# Reading a minibinder interface with a YolD-like protein

A phenylalanine stood out on one helix of the YolD-like protein from Virgibacillus, offering its aromatic ring to a partner. This protein was the target for a 66-residue minibinder that approached it with two helices.

Target sequence: MSKDRGTIKWASLMLPEHVKLLQDMWRDDYRMSRPVLDSQETEMLNAQILEAFEYKSAISVSIYSDGTVINRLGIITKLDSQTNNVILQLTDSTQITIAFDDILSITIR

Starting binder sequence: NPEQEEEDRQIAEFLILTIRRLTARYVRDAGRMSAEERRRDLEAIGRIIDRLIRHLERVAARRAAQ

The predicted pose of the binder on its target:
Amino acid sequence: MSKDRGTIKWASLMLPEHVKLLQDMWRDDYRMSRPVLDSQETEMLNAQILEAFEYKSAISVSIYSDGTVINRLGIITKLDSQTNNVILQLTDSTQITIAFDDILSITIR
Amino acid sequence: NPEQEEEDRQIAEFLILTIRRLTARYVRDAGRMSAEERRRDLEAIGRIIDRLIRHLERVAARRAAQ
Repeated sequence: MSKDRGTIKWASLMLPEHVKLLQDMWRDDYRMSRPVLDSQETEMLNAQILEAFEYKSAISVSIYSDGTVINRLGIITKLDSQTNNVILQLTDSTQITIAFDDILSITIR
Repeated sequence: NPEQEEEDRQIAEFLILTIRRLTARYVRDAGRMSAEERRRDLEAIGRIIDRLIRHLERVAARRAAQ
């Protein structure tokens, strides 16, 4: 008498609000939390940022952006400590603004 | 020259901001740190202070040569 489809019966009985909770939990599992630099890493990164800025060196910057890490190539043209931002001029001459706290590492090329 | 003076200011402000942030973090967290962690943090802050001092000396030397 029992139907084969009964083996998935609890999944079909889930309330919409529970489905949303599971979807939100799954999405959060894929988001990366912001990496935290210790003071020595911060001091080293600070020194690299200043060297790159002073010499206008081409750099690759690793940036924390909305749960992921992205990379950008460019030259630091401004250190804006009033807004806590770095201005990076990309290879196509456009400029992006990067919060100091979002910079995870740089490589001076 | 105005461009160099602007860059000198930006470098100094960045160093001051970093010192302030690391010092505030140290004050907040020191009670939960080992002695070795405290030493490393203070050494890092000290290196940044030394970098600021050297930068200000360079700026002063440039202005004296004008």

All structures and effects described here were model-based predictions, untested by experiment.

That phenylalanine, target F53, bordered a hydrophobic patch that included L50, L79 and F100. Further along the target lay a polar stretch around S39, Q40 and E43. The binder's first helix spanned both regions, while its second mainly met the polar stretch. Each design introduced substitutions into the baseline, meaning the best binder up to that point.

## The face of the target helix

After L to Y at position 15 and L to W at position 22, both in the first helix, the binder showed a large predicted loss in affinity relative to the starting baseline. Binder L15 had rested against target L50, and binder L22 against target S39 and T42. The variant could not be placed reliably on the target. The larger aromatic rings may have crowded the helices apart, although neither substitution was tested alone.

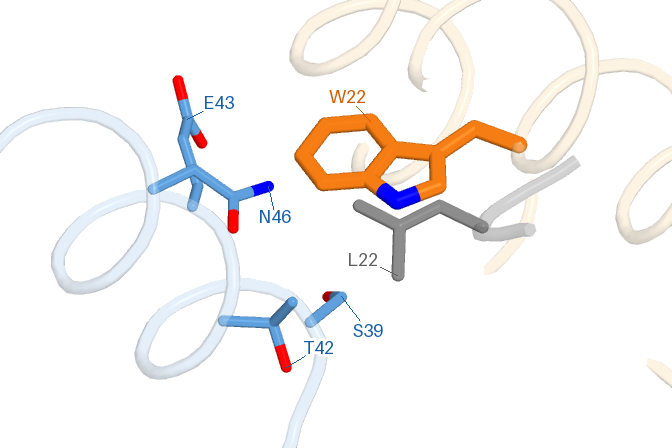
L to W at position 22, with the old side chain in gray, the new one in orange, and target S39, T42, E43 and N46 in blue. Each close-up shows one of several predicted models, with close polar atoms joined by dashes; the text goes by what most predictions agree on, which may be fewer bonds.

For the design with T to L at position 18 and R to N at position 51, computed affinity held steady. Leucine still lay against target N46 but lacked the hydroxyl that had hydrogen-bonded to it. In the second helix, asparagine gave up the arginine's salt bridge to target E43 and its contact with A47. These polar bonds therefore seemed dispensable in this pairing, and the baseline stayed.

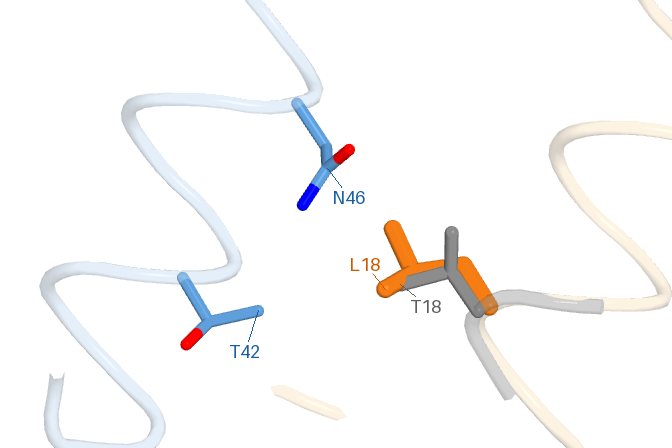
T to L at position 18, beside target T42 and N46.

With E to I at position 7 and L to A at position 15, predicted binding strength was higher than for the baseline. Isoleucine kept the glutamate's contact with target F53 while losing its salt bridge to K56, and alanine only grazed target N46 and L50. A hydrocarbon side chain may have suited the aromatic ring, or the small alanine may have let the helix settle more comfortably. Both substitutions were carried forward.

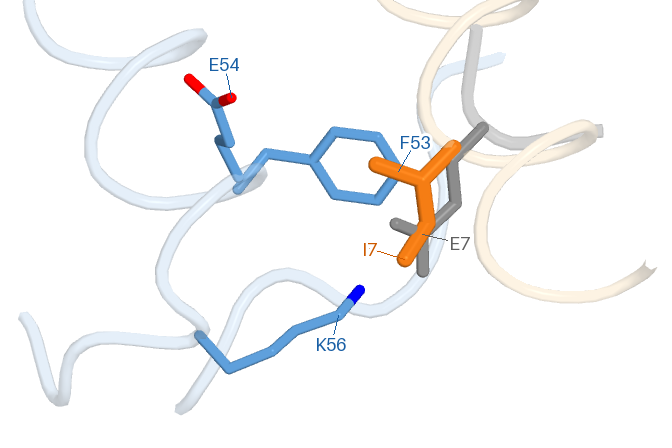
E to I at position 7, near target F53, E54 and K56.

## The hydrophobic patch and its rim

For L to Q at position 17, the modelled binding verdict was favorable, and glutamine joined the baseline. This first-helix leucine had touched target S81 and N84, whereas glutamine retained only S81. Elsewhere, binder R40 gained a backbone hydrogen bond to target Q40. Because the substitution came alone, it earned the credit. An amide plausibly suited this polar rim better than a hydrocarbon did, since it could stay hydrogen-bonded to water.

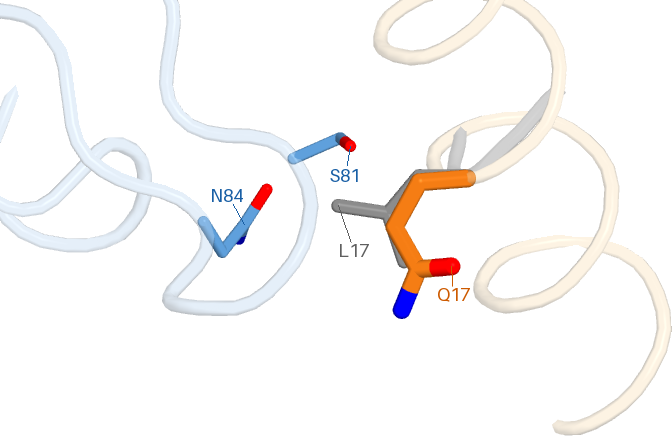
L to Q at position 17, beside target S81 and N84.

When F to P at position 14 and D to S at position 41 entered the binder, predicted affinity fell sharply, and no dependable bound arrangement emerged. Binder F14 had reached target L50, L79, F100 and the rim around S81, while binder D41 had hydrogen-bonded to target S39. Proline removed the ring and could not donate a helical backbone hydrogen bond. That made it the likelier cause, though the shorter serine may have contributed.

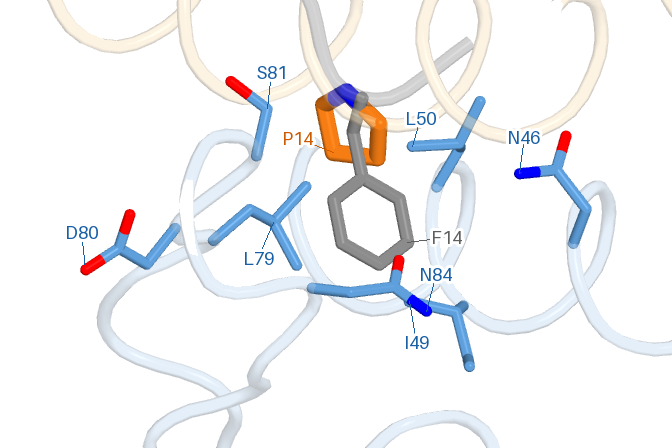
F to P at position 14, laid onto the earlier design's pose among target residues including L50, L79 and S81.

## The polar edges

The next design carried R to K at position 21 and R to Q at position 47; its expected affinity matched the baseline, which was retained. Lysine preserved the salt bridge to target D101 but lost contact with N84. On the second helix, glutamine stayed against target E43 without the arginine's salt bridge to it or hydrogen bond to target Q40. A new hydrogen bond from binder E13 to target S81 may have offset these losses.

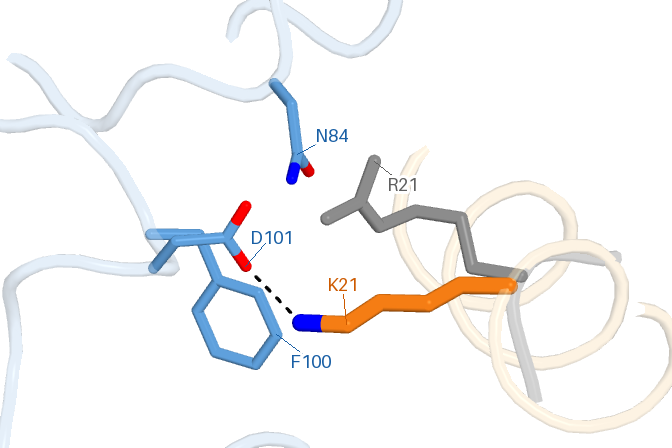
R to K at position 21, near target N84, F100 and D101.

After R to H at position 21 and R to K at position 25, the binder showed parity with the baseline in predicted affinity, and neither change was kept. Histidine made no lasting target contact, so the D101 salt bridge disappeared. Binder R25 had hydrogen-bonded to target S39 and the backbone of L37, whereas lysine merely brushed S39. New hydrogen bonds from binder E13 to target S81 and from binder D41 to target Q40 perhaps compensated.

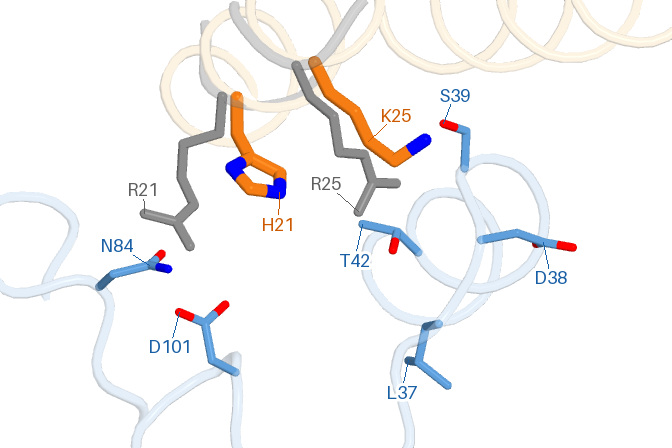
R to K at position 25 and R to H at position 21, with target residues including L37, S39, N84 and D101.

For the design with Q to F at position 10 and R to Y at position 25, computed affinity declined steeply, and the binder's placement became uncertain. Binder Q10 had leaned on target F53 while hydrogen-bonding to the backbone of L79, a bond that a phenyl ring could not make. Tyrosine, in turn, was a rigid replacement for the flexible arginine beside target L37 and S39. Either ring could have caused the decline.

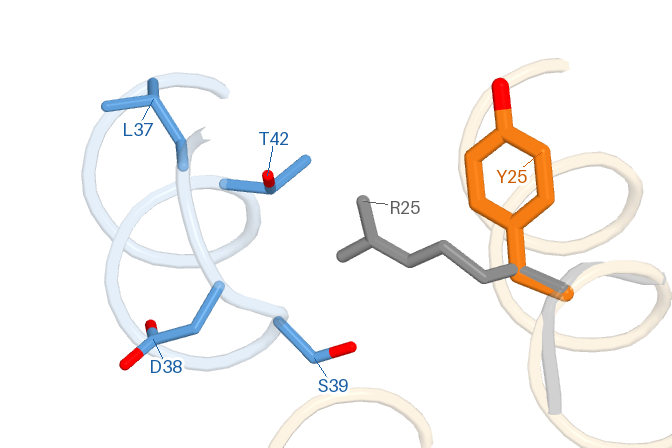
R to Y at position 25, laid onto the earlier design's pose near target L37, D38, S39 and T42.

With E to I at position 13 and R to Q at position 40, modelled binding strength was far lower than for the baseline. Binder position 13 only skimmed target S81, before and after. Binder position 40 lost its backbone hydrogen bond to target Q40, and target S39 lost both its contact with binder L22 and its hydrogen bond from binder R25. This suggested a loosening at the polar end, although the contacts did not fully explain so large a drop.

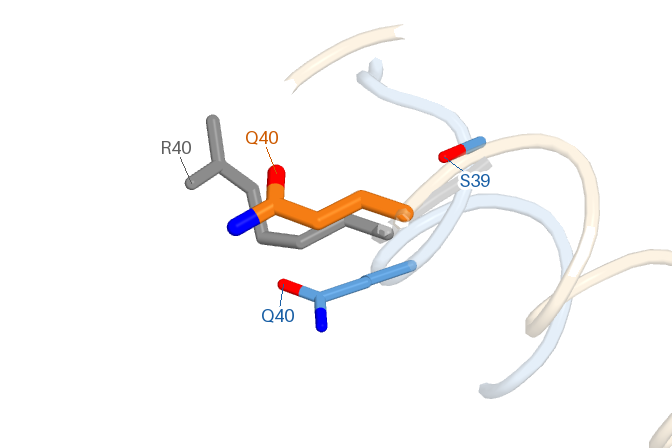
R to Q at binder position 40, beside target S39 and Q40.

## Where the helices met

For E to Q at position 13 together with A to Y at position 15, the predicted binding verdict was unfavorable. Glutamine remained at the fringe of target S81. Tyrosine made fuller contact with target L50 than alanine had, but binder F14 lost target N84, binder L22 lost target S39, and binder R40 lost its backbone hydrogen bond. Bulk at position 15 may have bought a local contact at the expense of the wider fit.

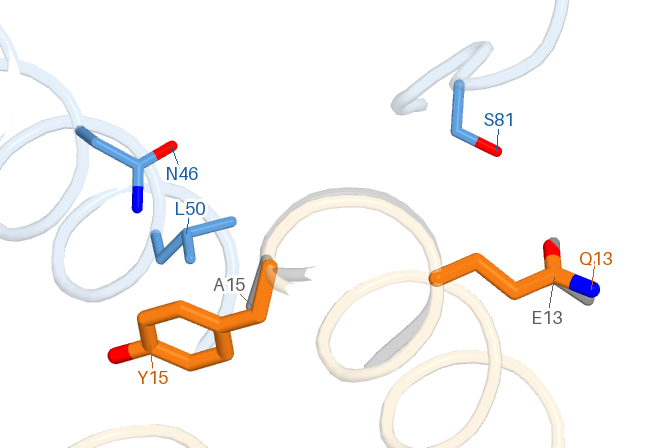
A to Y at position 15 and E to Q at position 13, near target N46, L50 and S81.

When R to Q at position 47 and V to A at position 59 entered the second helix, computed affinity rose, and both joined the baseline. Glutamine again touched target E43 without the arginine's polar bonds, and neither residue at position 59 steadily contacted the target. Binder F14 exchanged target S81 and N84 for the hydrophobic V86. However, the same glutamine and a V86 contact had appeared with lysine at position 21 for no net gain, so the contacts left the improvement unexplained.

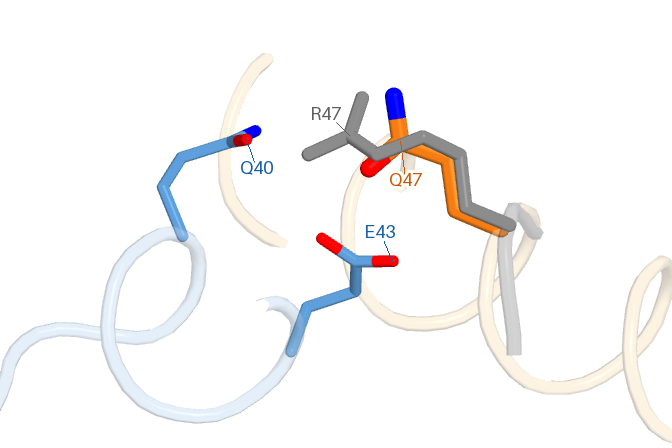
R to Q at position 47, beside target Q40 and E43.

Another design carried F to L at position 14 and R to E at position 25; predicted affinity decreased greatly, with no trustworthy bound structure. Leucine, though hydrophobic, may have been too small to replace the ring among target L50, L79, V86 and F100. Glutamate reversed the charge at position 25 and could not donate the arginine's hydrogen bonds to target L37 and S39. The two effects could not be separated.

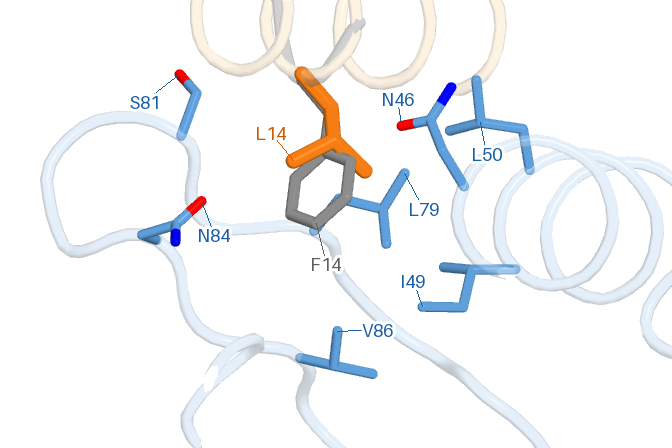
F to L at position 14, laid onto the earlier design's pose among target residues including L50, L79 and V86.

After I to F at position 11 and A to P at position 15, the binder showed a large loss in expected affinity and no well-defined position on the target. Binder I11 had fitted against target L50, F53 and E54, where a phenyl ring may have been too large. The alanine had made little contact, but a proline in its place could have distorted the helix right beside binder F14.

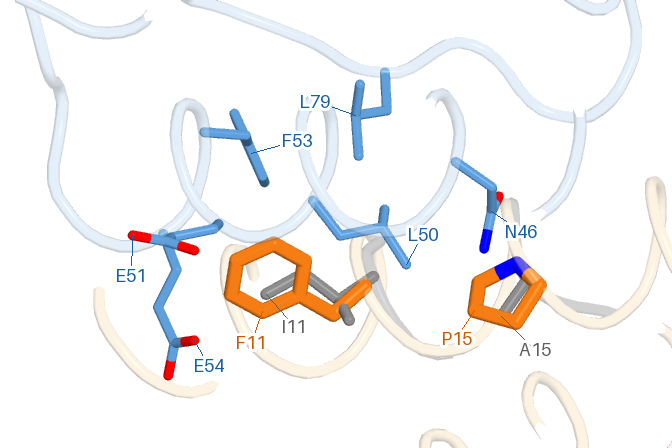
I to F at position 11 and A to P at position 15, laid onto the earlier design's pose near target residues including N46, L50, F53 and E54.

## The two ends of the site

For the design with Q to E at position 10 and R to Q at position 21, modelled affinity held level, leaving the baseline in place. Glutamate kept the contact with target F53 and the hydrogen bond to the L79 backbone, and both it and binder E6 formed salt bridges with target K78. Meanwhile, binder position 21 lost its bridge to target D101, as did binder R51 to target E43. The gains and losses may have cancelled.

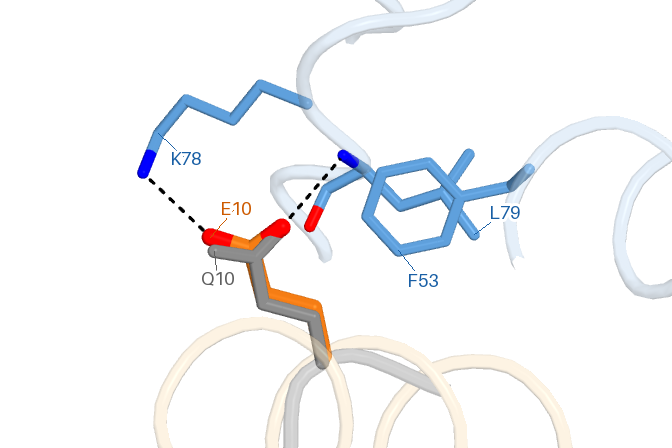
Q to E at position 10, near target F53, K78 and L79.

With R to E at position 25 and A to F at position 44, predicted binding strength was far below the baseline, and the complex could not be modelled with confidence. Binder A44 had sat close against target S39 and Q40, probably leaving little room for a ring. Glutamate again removed the arginine's hydrogen-bond donors and may have been repelled by nearby target D38.

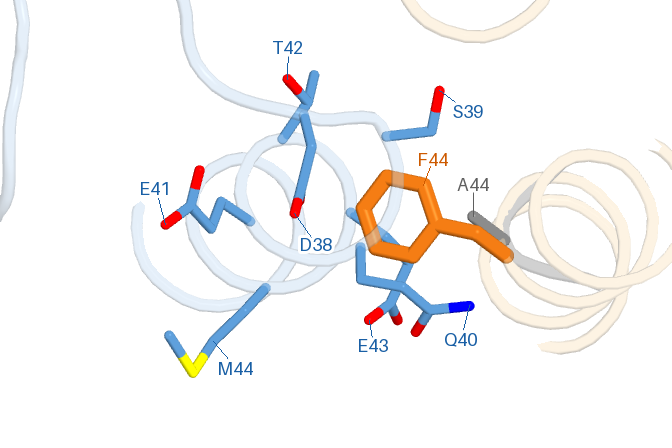
A to F at position 44, laid onto the earlier design's pose beside target residues D38 through M44.

For I to V at position 7, the computed binding verdict was neutral, and isoleucine stayed. Valine contacted target F53 just as isoleucine had, which suggested that the smaller branched side chain was enough to meet the ring.

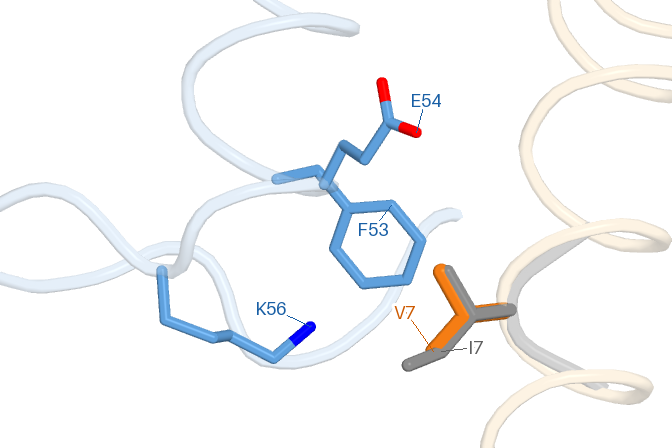
I to V at position 7, near target F53, E54 and K56.

## The whole interface

The best design combined E to I at position 7, L to A at position 15, L to Q at position 17, R to Q at position 47 and V to A at position 59. It was predicted to bind far better than the starting binder, with a confidently modelled interface.

Final binder sequence: NPEQEEIDRQIAEFAIQTIRRLTARYVRDAGRMSAEERRRDLEAIGQIIDRLIRHLERAAARRAAQ

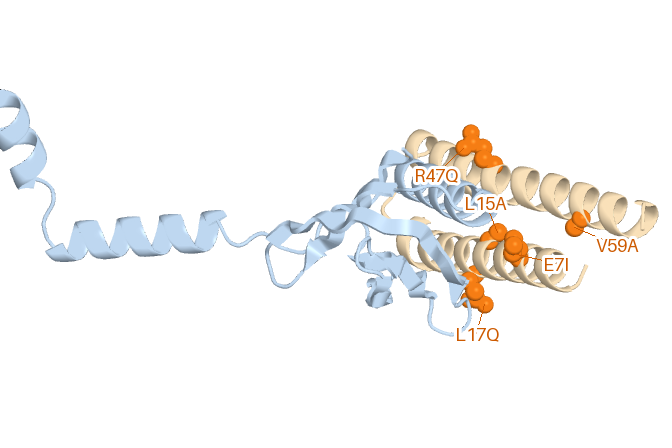
The whole final complex, with the target in pale blue, the binder in pale orange, and side chains that differ from the start as orange spheres.

The predictions favored an unbroken first helix with aromatic F14 in the target's hydrophobic patch. Around target F53, they favored branched aliphatic side chains at binder positions 7 and 11, plus glutamine or glutamate at position 10 to hydrogen-bond with the target L79 backbone. Polar glutamine at binder position 17 was the only gain isolated by a single substitution, while the support for alanine at 15, glutamine at 47 and alanine at 59 came from paired changes.

At the polar end, the favored binder surrounded target S39 and Q40 with L22, R40, D41, a small A44 and a positive side chain at position 25. Polar bonds from binder positions 18, 21, 47 and 51 appeared replaceable. The predictions argued against proline in the first helix, large rings at binder positions 10, 11, 15, 22, 25 and 44, a smaller residue at 14, an acid at 25, and isoleucine at 13 combined with glutamine at 40. Each of these warnings rested on paired substitutions, so the harm could not be assigned to a single residue.